Side-chain changes in an antibody Fv against a NIL domain-containing protein

The target was a NIL domain-containing protein from an Armatimonadota bacterium, possibly a single domain of it. The site centred on a strand running from Ile35 to Ser41 and a neighbouring patch formed by Phe12, Met16, Tyr17 and Leu21. All structures and outcomes here came from computational prediction, and none was measured.

Target sequence: MRTISELYTLSFSQAMYDTPLVTPLAKRFRLEVVIRRAMLSDAGGTMEVRLTGSPEEIGRAIADLSTTGVNVVGPVADTINETNDGEPRPAYIGRGT

Starting Fv: VH: QVQLVQSGAEVKKPGSSVKVSCKASGGTFNSFAISWVRQAPGQGLEWMGWIVPFLGYINYAQKFQGRVIITADESSNTAYMELNSLKSEDTAVYYCAKIRGQVRIDEDGGPNFALKIWGQGTMVTVSS VL: DIVLTQTPLSLPVSLGDQASISCRSSQSLVNSDGNTQLHWYLQKPGQSPKLLIYKASNRASGVPDRFSGSGSGTDFTLKISRVEAEDLGVYFCSQFMELSSMTFGAGTKLELK

Predicted starting complex, target first:
């Protein structure tokens, strides 16, 4: 079975805080779910999640998220710092800005 | 205003487990980041791990990996810390604490986790 | 592991004195976003720790302006311009540069002579 990895940006309002979001994805779908970034405030939040699984499972998960009031953007370009020399980049500032 | 209220003192025997609760009031519990920190009598502070309930995001200090379980119950706005295989050196006051401000997680970078709101502490005594 | 070394471990004072507490880190505490991840707490006898200073120099809400934090990189100082009775207790510095490794200094006990 073919496995791919895709990065998505999720945005949501404070109303979503009473509804589990990440845990059900990992339980209901055959996916590995990794939170790459998250920012949560009193007004709502955003996160970047990496979904790893079959294209069909990812598609089902994204469709499910879209019906729950979450704004889903993706797949997005991976902005990780793949260094040209294979070493971690000292300037990971782009990840925090 | 956010407050954290912890469960009461416990006396435990070596080899047993303890589960300390930390109930939040005010604010939006699921968006919090809650740390657990302990302090043995007359000693300094030792971080044990943290959780963001909404994300199910959990990190443990290496020293406690395999012995500590940190969980949250969103319906009761309560975080829990369970410490297994207790020893006499686990005698300490256990605190829960909420980070200052908004939660930021960046897997490749450091968070800005100052601990602003602290629970009152829970004394756990491990003796035979 | 980032080690925080506090000096002195005990600081006897008279009320009204200026007090100065040092925290030295084994590694730089400036993270990738340029923020310094060094924080100060006060624990009064019988109480939970309370946040005093975050990100080296920012006073937490409700903290009097007689408290000031300074420093960068690896060397940090907390100053109290005029010690009051309510300032007595143990002061801790802390860092959280990595998601799984928060550490604290050993503490400095501010106490009356």
């Amino acid at each position: 079975m073919r496995t791919i990895s895709e990065l998505y940006t999720l945005s949501f309002s404070q109303a979503m805080y009473d509804t589990p979001l990440v845990t059900p994805l990992a339980k209901r779908f055959r996916l590995e779910v990794v939170i790459r970034r998250a920012m949560l405030s009193d007004a709502g939040g955003t996160m970047e999640v990496r979904l790893t699984g079959s294209p069909e499972e990812i598609g089902r998960a994204i469709a499910d998220l879209s019906t729950t009031g979450v704004n889903v953007v993706g797949p997005v370009a991976d902005t990780i710092n793949e260094t040209n020399d294979g070493e971690p980049r000292p300037a990971y500032i782009g990840r925090g800005t | 205003q956010v407050q954290l209220v912890q469960s009461g003192a416990e006396v435990k025997k070596p080899g047993s487990s303890v589960k300390v609760s930390c109930k939040a009031s005010g604010g939006t519990f699921n968006s919090f980041a809650i740390s657990w920190v302990r302090q043995a009598p007359g000693q300094g502070l030792e971080w044990m791990g943290w959780i963001v309930p909404f994300l199910g995001y959990i990190n443990y200090a290496q020293k406690f990996q395999g012995r500590v379980i940190i969980t949250a119950d969103e319906s009761s706005n309560t975080a829990y810390m369970e410490l297994n295989s207790l020893k006499s050196e686990d005698t300490a006051v256990y605190y829960c604490a909420k980070i200052r401000g908004q939660v930021r997680i960046d897997e490749d970078g450091g968070p800005n986790f100052a601990l602003k709101i602290w629970g009152q502490g829970t004394m756990v005594t491990v003796s035979s | 592991d980032i080690v925080l070394t506090q000096t002195p471990l005990s600081l006897p004072v008279s009320l009204g004195d200026q007090a100065s507490i040092s925290c030295r880190s084994s590694q730089s505490l400036v993270n990738s976003d340029g923020n310094t991840q060094l924080h100060w707490y006060l624990q009064k006898p019988g109480q939970s720790p309370k946040l005093l200073i975050y990100k080296a120099s920012n006073r937490a809400s409700g903290v009097p302006d007689r408290f000031s934090g300074s420093g960068s990189g690896t060397d940090f100082t907390l100053k109290i311009s005029r010690v009051e009775a309510e300032d007595l207790g143990v002061y801790f510095c802390s860092q959280f540069m990595e998601l799984s490794s928060m550490t604290f200094g050993a503490g400095t006990k501010l106490e009356l002579k």

Numbering is sequential along each chain. Antibody residues are marked VH or VL, and unmarked residues belong to the target.

In the starting design, CDR-H3 lay along the strand, with VH Val103, Ile105 and Glu107 making backbone hydrogen bonds to Leu40, Ala38 and Arg36, respectively. VH Phe54 and Leu55 of CDR-H2 covered the hydrophobic patch, and CDR-H1 rested against Tyr17. This design was the first lead, and each variant was built on and compared with the current lead.

Binding to the target under VH Gly56Ser + VH Val103Tyr + VL Asp33Ser was predicted to be greatly impaired. VH Val103 had both hydrogen-bonded to Leu40 and leaned against it, whereas VH Gly56 only grazed Thr23 and VL Asp33 had no lasting contact. The variant could not be placed reliably on the target. A bulky tyrosine may have crowded the paired backbones, although that change was not tested alone.

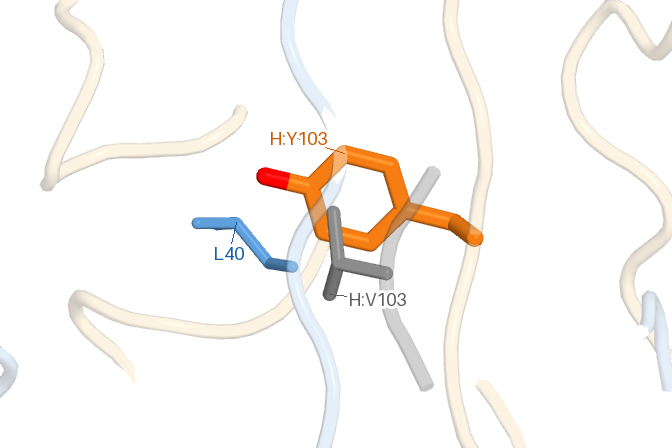
VH Val103Tyr beside Leu40, with the old side chain gray, the new one orange and the target blue. Dashes in these pictures mark polar contacts in a single prediction; the discussion ignores those that don't recur across predictions.

Swapping in VH Asn30Phe + VH Phe54Val + VH Gly56Ser + VL Ser32Ala left a much weaker predicted binder. VH Ser56 gained hydrogen bonds to Thr23, and VH Val54 still reached the residues the phenylalanine had covered. However, the Fv moved, losing the hydrogen bond from VH position 30 to Tyr17 and the backbone bond from VH Glu107 to Arg36. Valine probably filled the patch less completely, despite touching the same neighbours.

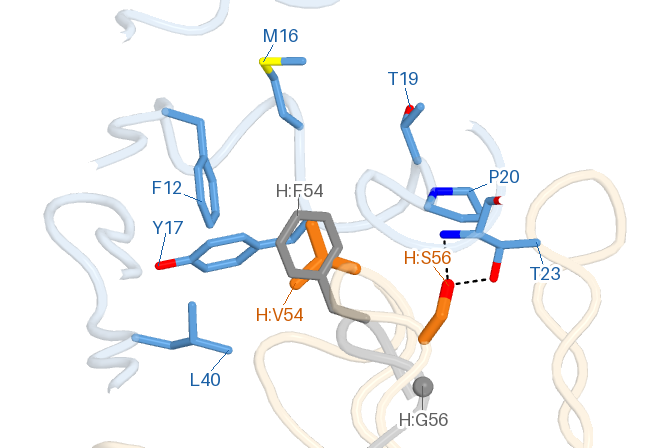
VH Phe54Val + VH Gly56Ser with Phe12, Met16, Tyr17, Thr23 and Leu40.

The Fv bearing VH Leu55His + VH Asp106Leu + VH Glu107Leu + VL Asp33Lys was predicted to engage the target far less tightly than the current lead. No dependable complex emerged, so only the old contacts offered clues. VH Leu55 had nestled among Ile35, Leu40 and Met47, greasy surroundings for a polar histidine. VH Asp106 had formed a salt bridge with Arg37, which leucine cannot do.

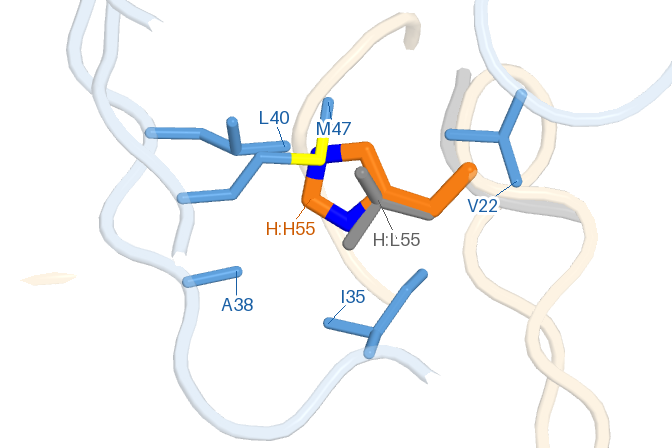
VH Leu55His, laid onto the earlier design's pose, near Ile35, Leu40 and Met47.

Under VH Phe54Asn + VH Glu107Arg + VH Gly109Arg, predicted binding was impaired. The small, polar VH Asn54 kept Tyr17 and made a backbone bond to Leu21, but gave up Phe12, Met16 and Leu40. As the Fv repositioned, VH Arg107 lost the bond to Arg36, and VH Arg109 came close to Arg37. Reduced hydrophobic burial and repulsion between positive charges were both plausible costs.

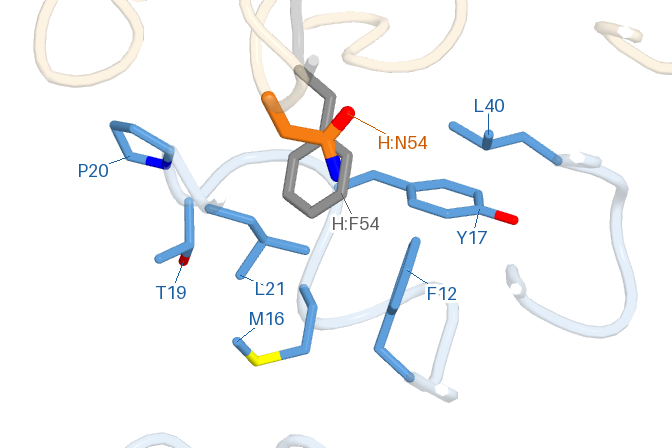
VH Phe54Asn with Phe12, Met16, Tyr17, Leu21 and Leu40.

Introducing VH Thr28Pro + VH Asn30Ser + VH Phe32Lys + VH Glu107Ile gave a stronger predicted binder. The contacts did not explain this. The Fv settled differently, hydrogen bonds to Gln14 and Tyr17 disappeared, VH Lys32 just brushed Tyr17, and VH Ile107 met Arg36 only lightly. Proline can stiffen a loop and isoleucine favors an extended backbone, so conformation may have mattered. This variant became the current lead, with all four changes carried forward.

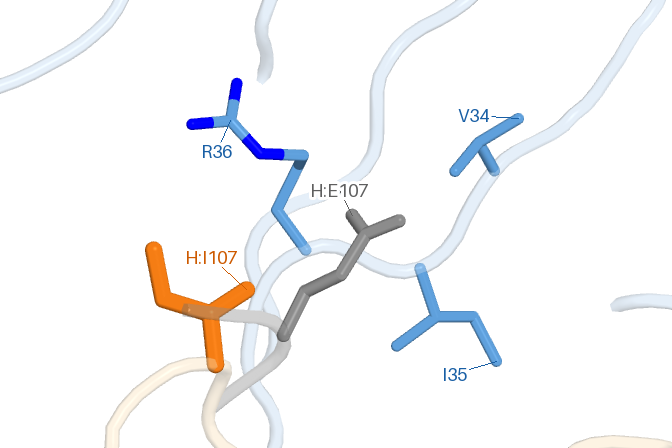
VH Glu107Ile beside Val34, Ile35 and Arg36.

With VH Lys32His + VH Phe54Gln + VH Val103Tyr, the Fv was expected to hold the target far less tightly than the current lead. Its placement was too uncertain to read new contacts. Glutamine put a polar amide where VH Phe54 had covered the hydrophobic patch, and tyrosine again replaced the compact valine beside Leu40. Either seemed a likelier cause than the change at VH Lys32, which had scarcely reached Tyr17.

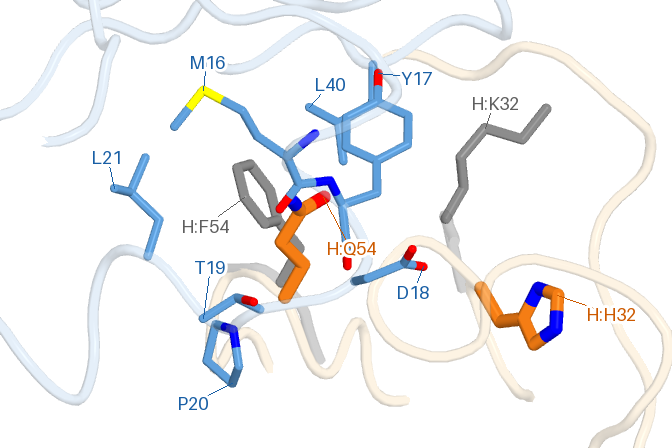
VH Phe54Gln + VH Lys32His, laid onto the earlier design's pose, near Met16, Tyr17, Leu21 and Leu40.

Binding under VH Ser31Asn + VH Ala33Gly + VL Ala60Glu was predicted to improve. VH Ser31 had only skimmed Tyr17. The longer asparagine lay against Tyr17 and Leu40, and hydrogen-bonded to Asp42 and the backbone of Ser41. An amide, able to donate and accept hydrogen bonds, suited this polar end of the strand. The other two positions had no lasting target contact before or after, making VH Asn31 the likely, though unproven, contributor. All three changes passed into the new lead.

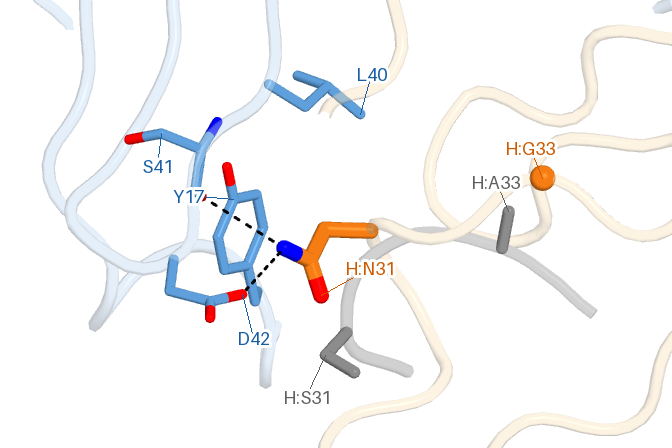
VH Ser31Asn + VH Ala33Gly with Tyr17, Leu40, Ser41 and Asp42.

Swapping in VH Ser30Phe + VH Val103Thr + VH Ile107Trp + VH Asp108Glu made the Fv a much weaker binder in the prediction. In the current lead, VH Ile107 by now had a backbone bond to Arg36, and VH Asp108 a salt bridge to Arg37. Their replacements kept both, and VH Thr103 kept its hold on Leu40. VH Phe30 spread across Tyr17 to Pro20, while VH Trp107 reached Ile80. These contacts did not account for the decline, though the Fv moved, perhaps to accommodate the larger rings.

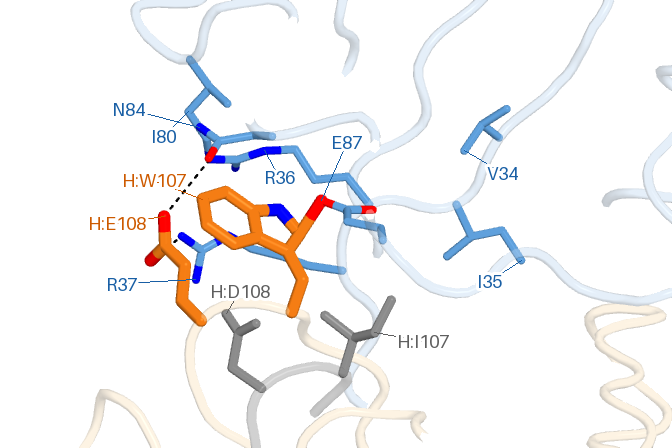
VH Ile107Trp + VH Asp108Glu with Arg36, Arg37 and Ile80.

The Fv bearing VH Gly56Asp + VH Gln102Pro + VH Gly109Ser was predicted to engage the target more tightly than the current lead. The contacts hardly differed: VH Pro102 rested on Ser41 as glutamine had, VH Asp56 still only grazed Thr23, and VH Ser109 had no lasting partner. Adding a proline and removing two glycines may have steadied the loops in their bound shape. This became the current lead, retaining all three changes.

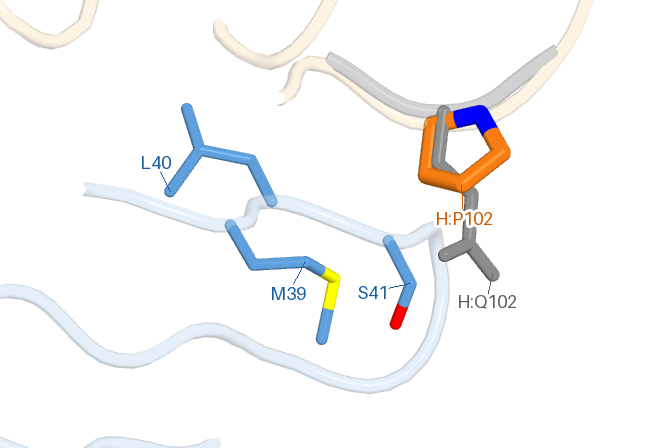
VH Gln102Pro beside Met39, Leu40 and Ser41.

Predicted binding under VH Leu55Ile + VH Pro102Ser + VH Val103Gln + VH Ile107Pro was severely impaired. No trustworthy bound arrangement was found. VH Leu55 had fitted against Ile35 and Leu40, where isoleucine's different branching might sit poorly. The variant also altered both ends of the CDR-H3 pairing, putting a long polar side chain opposite Leu40 and a proline, which lacks a backbone NH, opposite Arg36.

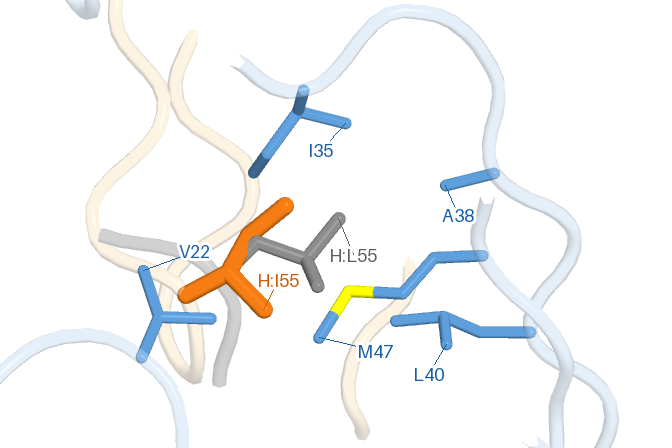
VH Leu55Ile, laid onto the earlier design's pose, near Ile35, Ala38 and Leu40.

Introducing VH Phe29Leu + VH Asn31Ser + VH Ile107Pro left a weaker predicted binder. VH Ser31 still touched Tyr17 and Leu40 but lost the hydrogen bonds to Ser41 and Asp42, consistent with a role for the asparagine. VH Pro107 stayed against Arg36 without the backbone bond, and lost isoleucine's contact with Tyr92. VH position 29 remained away from the target. A new bond from VH Ser30 to Tyr17 apparently did not compensate.

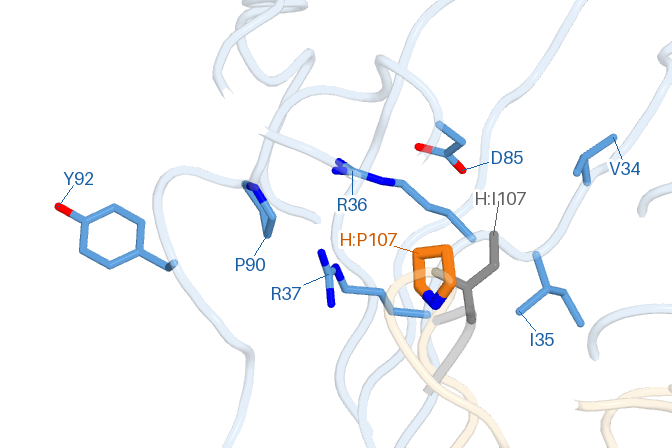
VH Ile107Pro with Arg36, Arg37 and Tyr92.

With VH Tyr57Trp + VH Asn59Tyr + VH Ile105Val + VH Asp106Phe, the Fv was expected to bind far less tightly than the current lead. VH Val105 preserved the backbone bond to Ala38, and VH Trp57 reached Ile93, but VH Phe106 traded the Arg37 salt bridge for glancing contact. Elsewhere, a few hydrogen bonds appeared while contacts with Met16, Ile35 and Ser41 vanished. Losing the acid beside the target's arginines probably contributed.

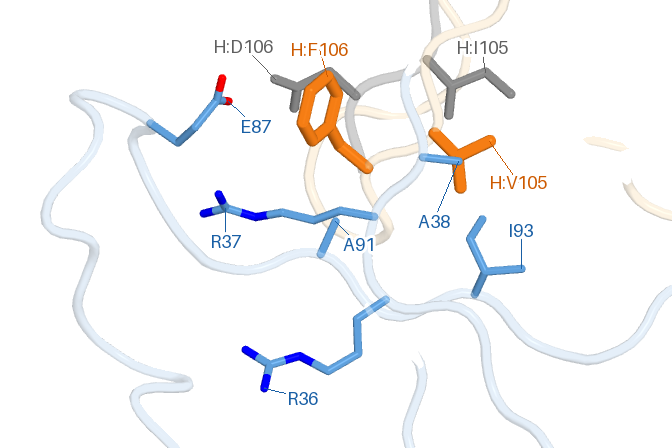
VH Ile105Val + VH Asp106Phe with Arg36, Arg37 and Ala38.

Binding under VH Lys32Trp + VH Tyr57Phe + VH Ile58Val was predicted to be impaired. In the current lead, VH Lys32 had come to form a salt bridge with Asp42, whereas the uncharged tryptophan found no steady partner. VH Phe57 remained marginal, and the shorter VH Val58 lost faint contacts with Tyr92 and Arg95 to Thr97. The missing charge pair was the most evident cost, despite a new bond from VH Asp56 to Thr23.

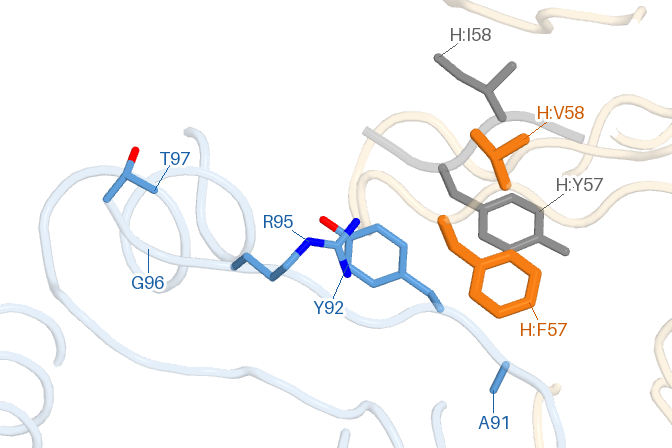
VH Ile58Val + VH Tyr57Phe near Ala91, Tyr92 and Arg95 to Thr97.

Swapping in VH Phe54Leu + VH Pro102Phe + VH Ile107His produced a much weaker predicted binder. VH Leu54 retained Phe12, Tyr17 and Leu40 but no longer reached Met16 or Leu21, suggesting that hydrophobicity alone could not replace the broad ring. VH Phe102 added contact with Met39 but removed proline's constraint. VH His107 touched Arg36 and Arg89, losing the backbone bond and the contact with Tyr92.

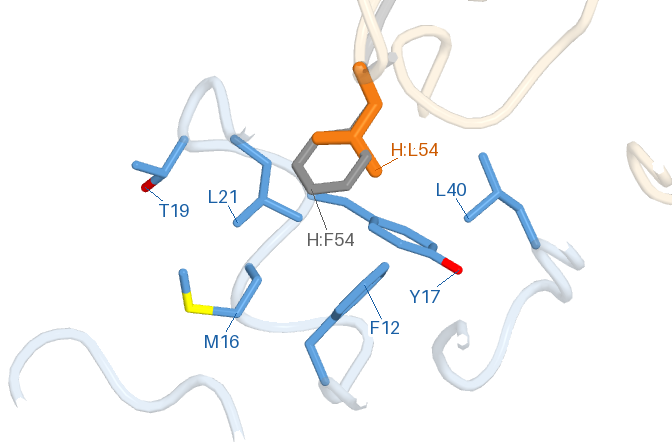
VH Phe54Leu with Phe12, Met16, Tyr17, Leu21 and Leu40.

The Fv bearing VH Phe54Ile + VH Tyr57Arg + VH Ile58Val was predicted to engage the target far less tightly than the current lead. VH Ile54 kept most of the patch and made backbone bonds to Tyr17 and Leu21, while VH Arg57 and Val58 contributed little contact. The Fv moved, however, and VH Asn31 lost Leu40, Ser41 and Asp42. Reshaping CDR-H2 seemed to have pulled CDR-H1 out of place.

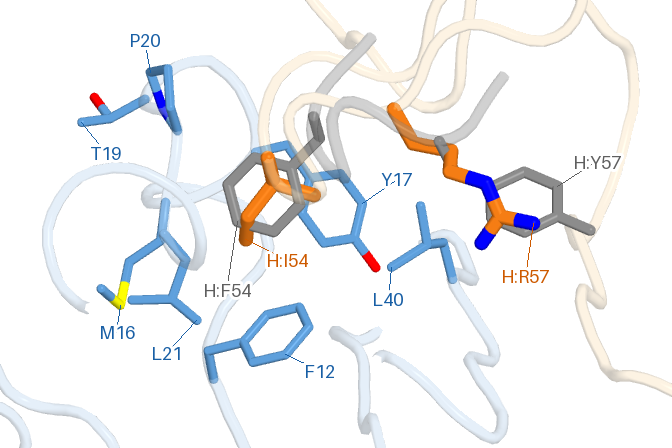
VH Phe54Ile + VH Tyr57Arg with Phe12, Met16, Tyr17, Leu21 and Leu40.

The best design overall was the lead completed by VH Gly56Asp + VH Gln102Pro + VH Gly109Ser. It also carried VH Thr28Pro + VH Asn30Ser + VH Ser31Asn + VH Phe32Lys + VH Ala33Gly + VH Glu107Ile + VL Ala60Glu. Its interface was modelled with confidence, and its predicted binding was far better than that of the starting Fv.

Final Fv: VH: QVQLVQSGAEVKKPGSSVKVSCKASGGPFSNKGISWVRQAPGQGLEWMGWIVPFLDYINYAQKFQGRVIITADESSNTAYMELNSLKSEDTAVYYCAKIRGPVRIDIDSGPNFALKIWGQGTMVTVSS VL: DIVLTQTPLSLPVSLGDQASISCRSSQSLVNSDGNTQLHWYLQKPGQSPKLLIYKASNRESGVPDRFSGSGSGTDFTLKISRVEAEDLGVYFCSQFMELSSMTFGAGTKLELK

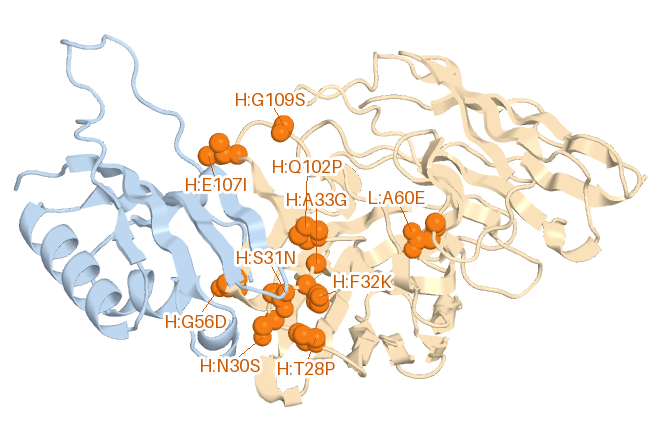
The whole final complex, with the target pale blue, the Fv pale orange and side chains that differ from the start as orange spheres.

Because changes always came in groups, preferences at single positions remained inferences. The predictions favored an interface carried by VH, with phenylalanine at VH 54 spanning Phe12, Met16, Tyr17, Leu21 and Leu40, and leucine at VH 55 against Ile35 and Leu40. Along the strand, they favored an extended CDR-H3 with proline at VH 102, followed by the branched, nonpolar VH Val103, Ile105 and Ile107 pairing with the target's backbone, and VH Arg104 lying against Met39. Polar partners completed the site: aspartate at VH 106 for Arg37, asparagine at VH 31 for Ser41 and Asp42, and lysine at VH 32 for Asp42.

The predictions disfavored variants with smaller or polar residues at VH 54, replacements at VH 55 or 103, proline or bulky rings at VH 107, or added positive charge near Arg37. New contacts at the rim did not rescue variants that disturbed the hydrophobic patch, the backbone pairing or the charge pairs.